Mutating a nanobody against an Acinetobacter ATP-binding protein

The target was an ATP-binding protein from Acinetobacter, or possibly one domain of it: MIKKTLATVMMISALGFSSMTFAATLQQNMQALGKNYKAFNQTNNAAEANKALDNMRAAATDAKKVKLKGRGDASAPTSTQLYDQLIAQIDKTQALVKGGHLDHAKMEGKKIAEIRDQGHKIYQ

The binder began as this nanobody, numbered sequentially along the chain: QVQLVESGGGLVQPGGSLRLSCAASGFTFSDSFMTWVRQAPGKGPEWIAVIYSSLPSHRTDSTKGRFTISRDNAKNTLYLQMTSLKPEDTALYYCAKLVFKAGKFYIDYRGPGTQVTVSS

Every structure and outcome here was predicted by computer, and none was confirmed by experiment.

1. The first round made F100Y/A102Q in CDR3, which ranked far lower than the starting design, our initial reference. Binder F100 had rested against target A24, N29, A32 and A59, while binder A102 just grazed target A58. The variant could not be placed reliably on the target, so there were no new contacts to tell us which mutation was responsible.

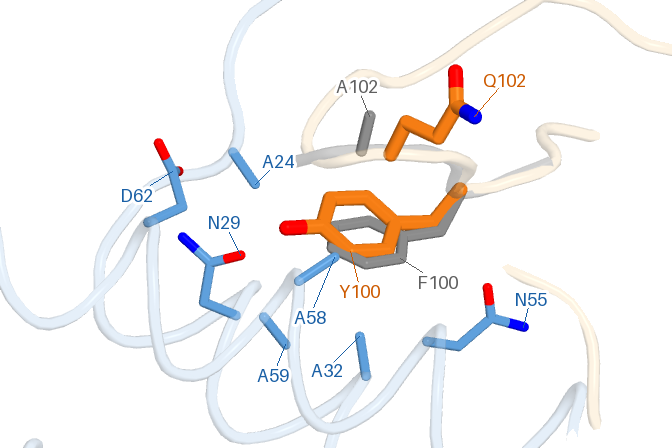
F100Y/A102Q is laid onto the earlier pose, with old side chains gray, new ones orange and target residues, including N29, A32, A58 and A59, blue. Each close-up shows one of several predicted models, with close polar atoms joined by dashes; only those that persist from model to model count as bonds in the text.

2. Next came Y52D/L55H/R59N in CDR2, predicted to be severely damaging. In the reference, binder Y52 lay against target Q31 and K35, binder L55 brushed target Q27 and Q31, and binder R59 leaned on target F22. No dependable binding arrangement emerged for the variant. Shortening the tyrosine and arginine may have removed useful packing surface.

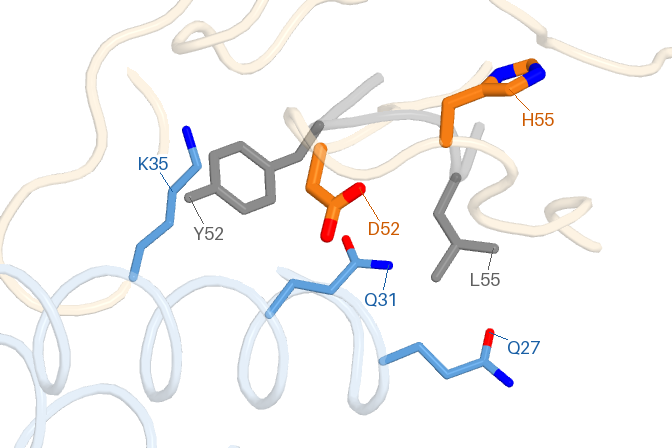
Y52D and L55H are shown with target Q27, Q31 and K35.

3. With K101S/G103P in CDR3, the design ranked higher and became the reference. Binder position 101 had no stable contact before or after. The proline kept the glycine's backbone hydrogen bond with target A24 and added packing against target D62. Elsewhere, binder W47 gained a hydrogen bond to the backbone of target T21, and binder A102 and K104 settled against target A58 and T21, respectively. Proline may have stiffened the loop in a suitable shape, though this round did not separate the two mutations.

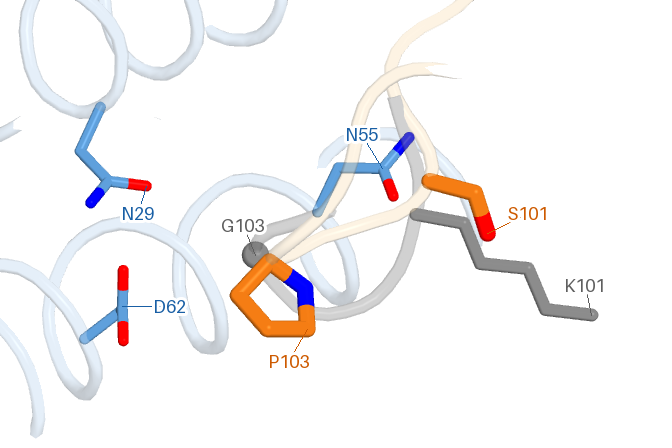
G103P and K101S appear with target N29, N55 and D62.

4. Y52D/P103T, spanning CDR2 and CDR3, ranked far lower. It removed the binder's aromatic ring beside target Q31 and K35, along with the proline beside target A24 and D62. The variant's placement was too uncertain to read, and either loss could have mattered.

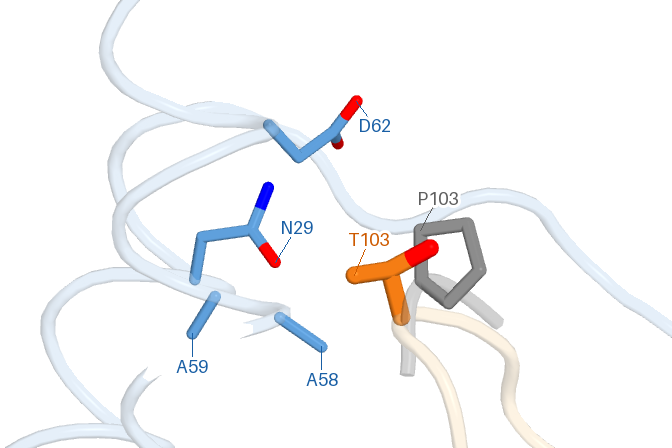
P103T is shown with target N29, A58, A59 and D62.

5. The single CDR3 mutation A102G was predicted to be strongly advantageous and was carried forward. The alanine had packed against target A58. The glycine instead made a backbone hydrogen bond to target N55, as did binder F100, although binder W47 lost its bond to target T21. Removing the methyl group probably gave the loop the room or flexibility to bring its backbone up to the target helix.

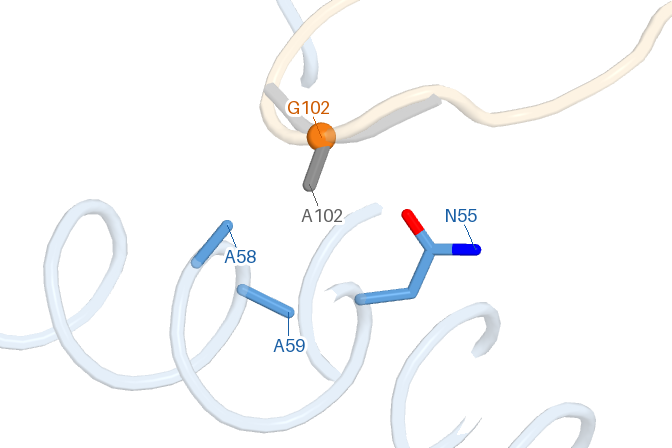
A102G appears with target N55, A58 and A59.

6. Combining CDR2 and CDR3 mutations in S57Y/P103G gave a design that ranked lower. Binder position 57 traded a glancing contact with target Q28 for packing against target T25. Glycine at 103 held the backbone bond with target A24 but let go of target D62. Binder F105 gained a backbone bond to target T21, while binder F100 and G102 lost theirs to target N55, as might happen if the loop had loosened.

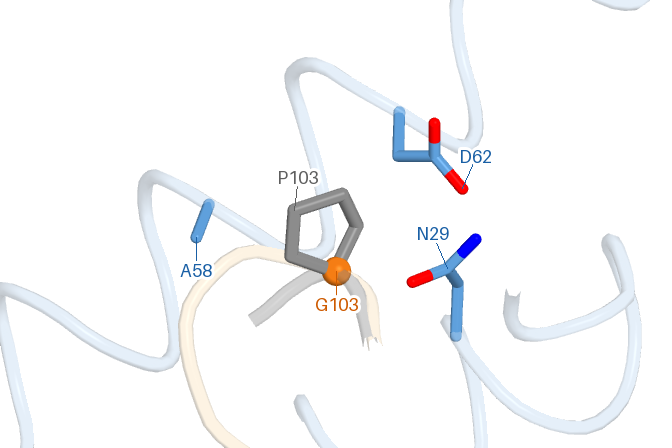
P103G is shown with target N29, A58 and D62.

7. D31N/P103L/I107Y, in CDR1 and CDR3, was predicted to be highly damaging. Binder D31 had formed a salt bridge and a backbone hydrogen bond with target K35, binder P103 had met target A24 and D62, and binder I107 had lain against target F17 and M20. With no trustworthy model of the new complex, the lost charge could not be separated from the added bulk.

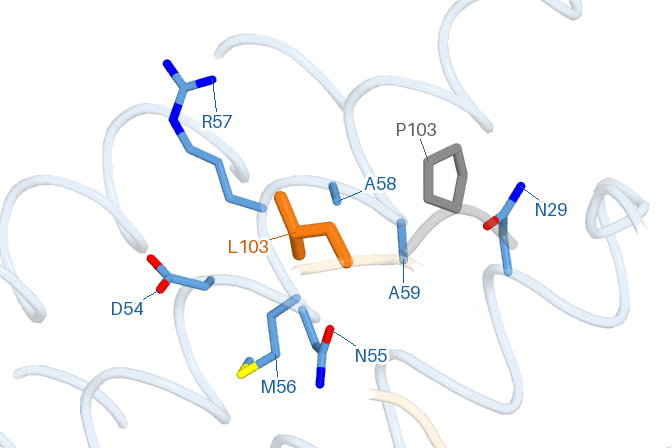
P103L is laid onto the earlier pose beside target N29 and residues D54 through A59.

8. Y52F/G102L, in CDR2 and CDR3, ranked far below the reference. Binder Y52, beside target Q31 and K35, lost only its hydroxyl, whereas the glycine that bonded to target N55 acquired a branched side chain. The variant found no convincing position on the target. Crowding at binder 102 seemed the likelier cause, since even alanine had fared much worse than glycine there.

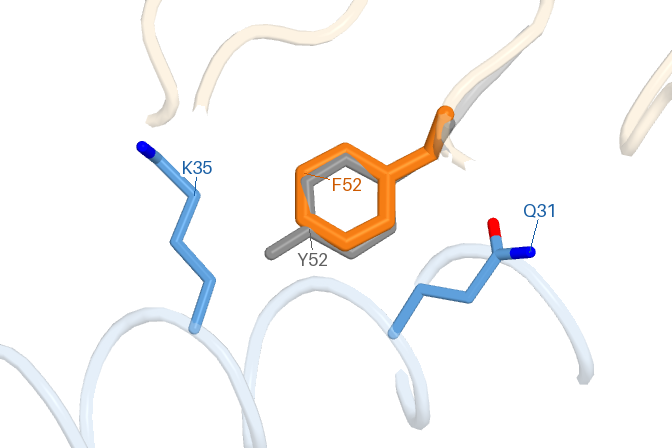
Y52F is laid onto the earlier pose beside target Q31 and K35.

9. The prediction for Y52N/F100H, again in CDR2 and CDR3, was that it would be very damaging. The binder sat differently on the target. Its residue 52 left target Q31 and K35 for T25, Q28, N29 and D62, and its residue 100 left target A32, N55 and A59 for K65 and V66. The asparagine made new hydrogen bonds, but these apparently did not make up for the original arrangement.

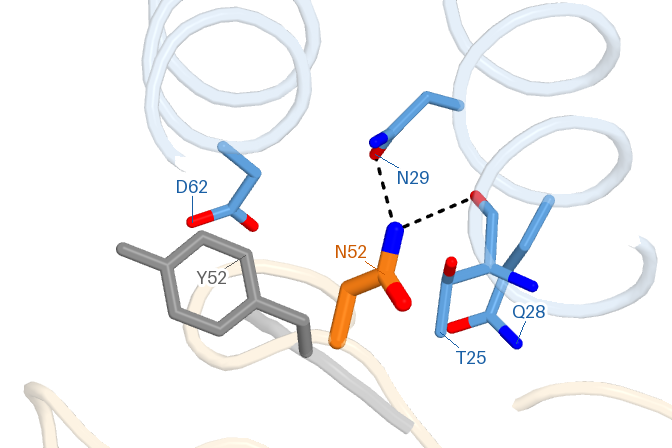
Y52N is shown with target T25, Q28, N29 and D62, with the old binder laid onto the new pose.

10. F33L/L98T, in CDR1 and CDR3, ranked much lower. Binder F33 had covered target Q31, A32 and K35, and binder L98 had touched target F22. Neither smaller replacement kept a lasting contact, and binder D31 lost its salt bridge with target K35. The new side chains probably could not fill the same space.

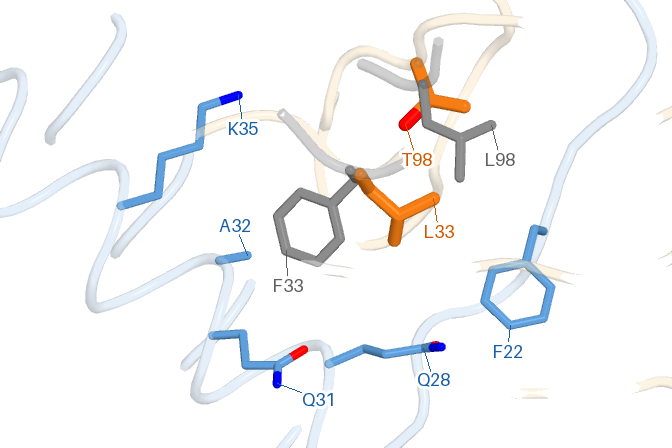
F33L/L98T appears with target F22, Q28, Q31, A32 and K35.

11. L55F/Y106G, in CDR2 and CDR3, was predicted to be damaging. Binder position 55 lost its faint contact with target Q27 and Q31, and binder position 106 went from packing against target T21 to skimming M20 and T21. The salt bridge to target K35 and the backbone bonds to target N55 also disappeared, suggesting a disturbance beyond the mutated sites.

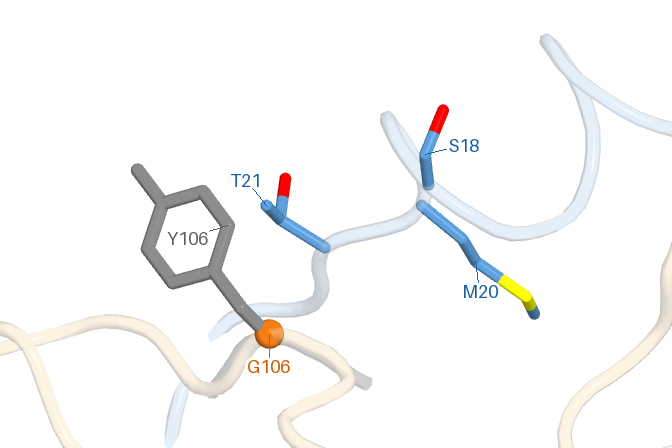
Y106G is shown with target S18, M20 and T21.

12. S53Q/F100Y/Y106S, in CDR2 and CDR3, ranked higher and took over as the reference. Binder Y100 preserved the packing against target A32, N55 and A59, and added hydrogen bonds to target N29 and the backbone of A59. Binder position 53 still had no stable contact, binder S106 only skimmed target M20 and T21, and binder I107 came away from target M20. The new hydroxyl at 100 was a plausible, though unisolated, source of the gain. F100Y had also appeared in round 1, whose result may therefore have reflected A102Q or the earlier loop sequence.

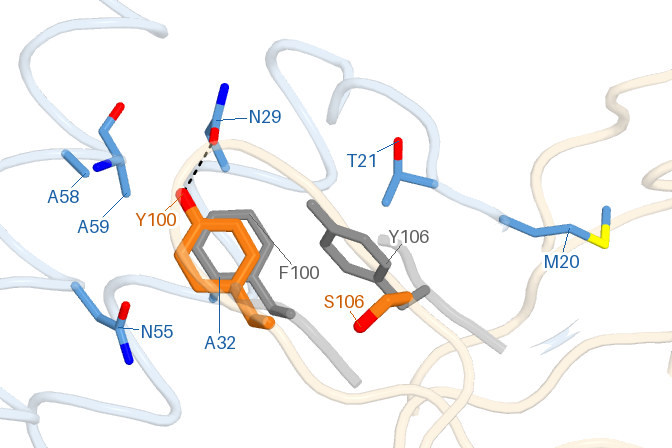
F100Y and Y106S appear with target residues including M20, T21, N29, N55 and A59.

13. On its own, F105W in CDR3 was predicted to be severely damaging. Tryptophan retained the phenylalanine's backbone bond with target F22 and its packing against target F22, A24 and Q28. Both it and binder S57 even gained hydrogen bonds to target Q28. However, binder D31 lost a salt bridge that the reference made with target K38, and binder W47 lost its packing against target T21. The larger ring may have shifted the fit, but the contacts did not fully explain so large a drop.

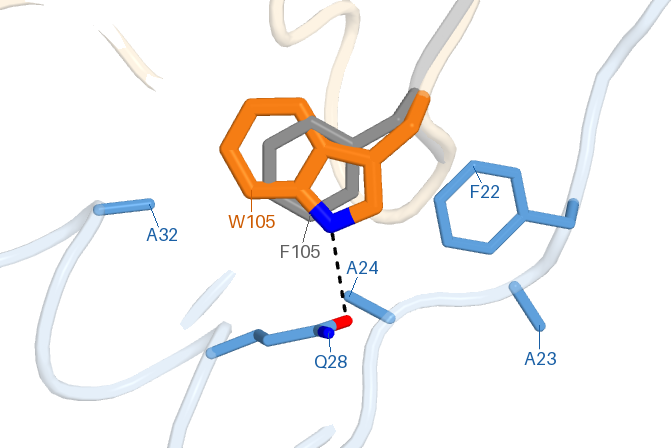
F105W is shown with target F22, A23, A24, Q28 and A32.

14. After Y100I/S106Y in CDR3, the design ranked far lower. Isoleucine reached only target A32, giving up the tyrosine's contacts with target N29, N55 and A59. The salt bridge to target K38 and the bond from binder G102 to target N55 went too. Binder Y106 and K104 regained packing against target T21, which apparently could not compensate.

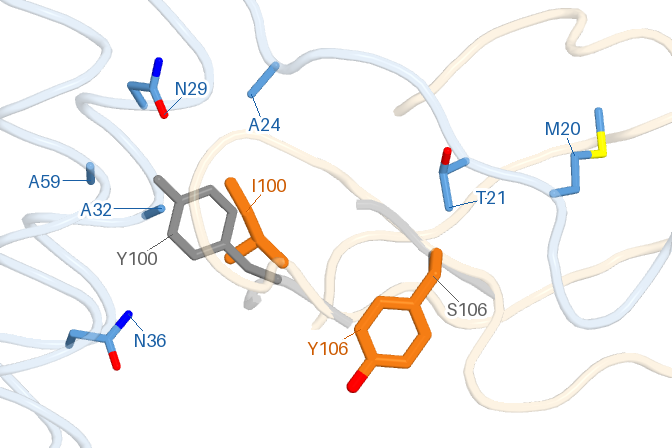
Y100I/S106Y appears with target residues including T21, N29, A32 and A59.

15. Y52F/P103G, in CDR2 and CDR3, ranked lower. Phenylalanine lay against target Q31 and K35 as tyrosine had, while glycine kept the backbone bond with target A24 and lost target D62. Binder D31 lost its salt bridge with target K35, and binder G102 its bond to target N55. The resemblance to round 6 suggested that the proline helped position its neighbours.

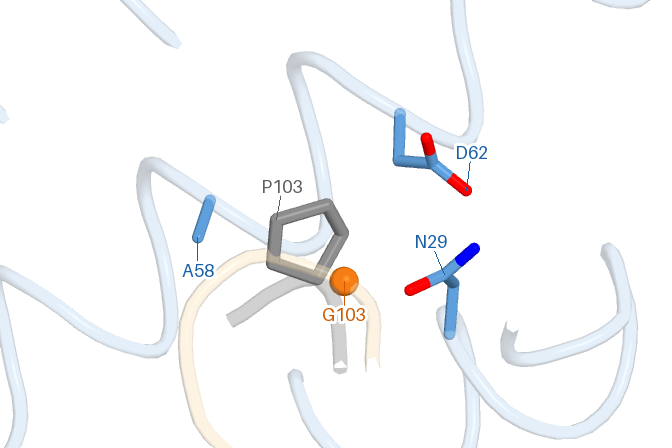
P103G is shown with target N29, A58 and D62.

16. F33Y, alone in CDR1, was predicted to be damaging. The tyrosine made a hydrogen bond to the backbone of target A32 and stayed against target K35, but lost the phenylalanine's packing with target Q31 and A32. Binder D31 also lost its salt bridge with target K38. Accommodating the hydroxyl seemed to cost more than its bond returned.

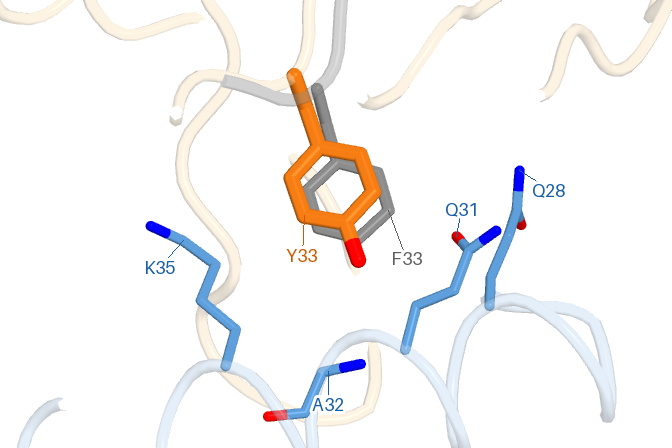
F33Y appears with target Q28, Q31, A32 and K35.

The best design overall was the reference from round 12, which carried S53Q/F100Y/K101S/A102G/G103P/Y106S and ranked far higher than the start, with a confidently predicted interface: QVQLVESGGGLVQPGGSLRLSCAASGFTFSDSFMTWVRQAPGKGPEWIAVIYQSLPSHRTDSTKGRFTISRDNAKNTLYLQMTSLKPEDTALYYCAKLVYSGPKFSIDYRGPGTQVTVSS

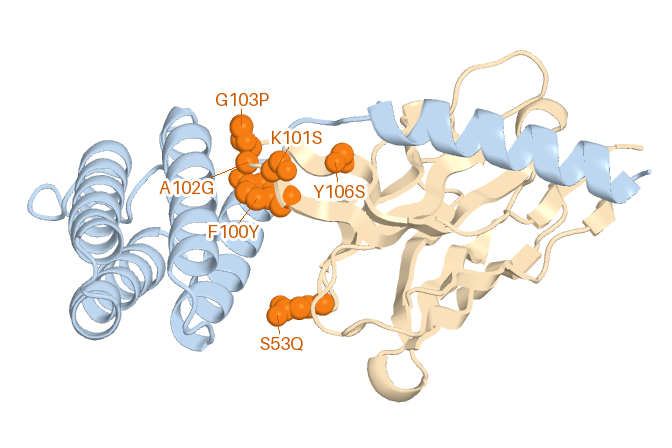
The whole final complex is shown with the target pale blue, the binder pale orange and side chains that differ from the start as orange spheres.

So what did this target want? The predictions favored a CDR3 fitted closely to its helices: tyrosine at binder 100 to pack and bond around target N29 and A59, glycine at 102 to bring the backbone to target N55, and proline at 103 beside target A24 and D62. Of these, only the glycine's benefit was isolated. They also favored phenylalanine at binder 105 along the target's F22 to A24 loop, and a patch of binder D31, F33 and Y52, offering an acid to target K35 and K38 and aromatic rings to the helix around target Q31. Binder framework residues V37, P45, W47 and Y94 covered the target's hydrophobic F17, M20 and F22 in the model, but were never varied.

The predictions disfavored tryptophan at binder 105, tyrosine at 33 and the larger residues tried at 102, as well as combinations that replaced P103 or put smaller side chains at 33, 52, 98 or 100. An extra hydrogen bond was no guarantee of better predicted binding, and the favored designs gained theirs while keeping the aromatic packing and the salt bridging of binder D31 intact.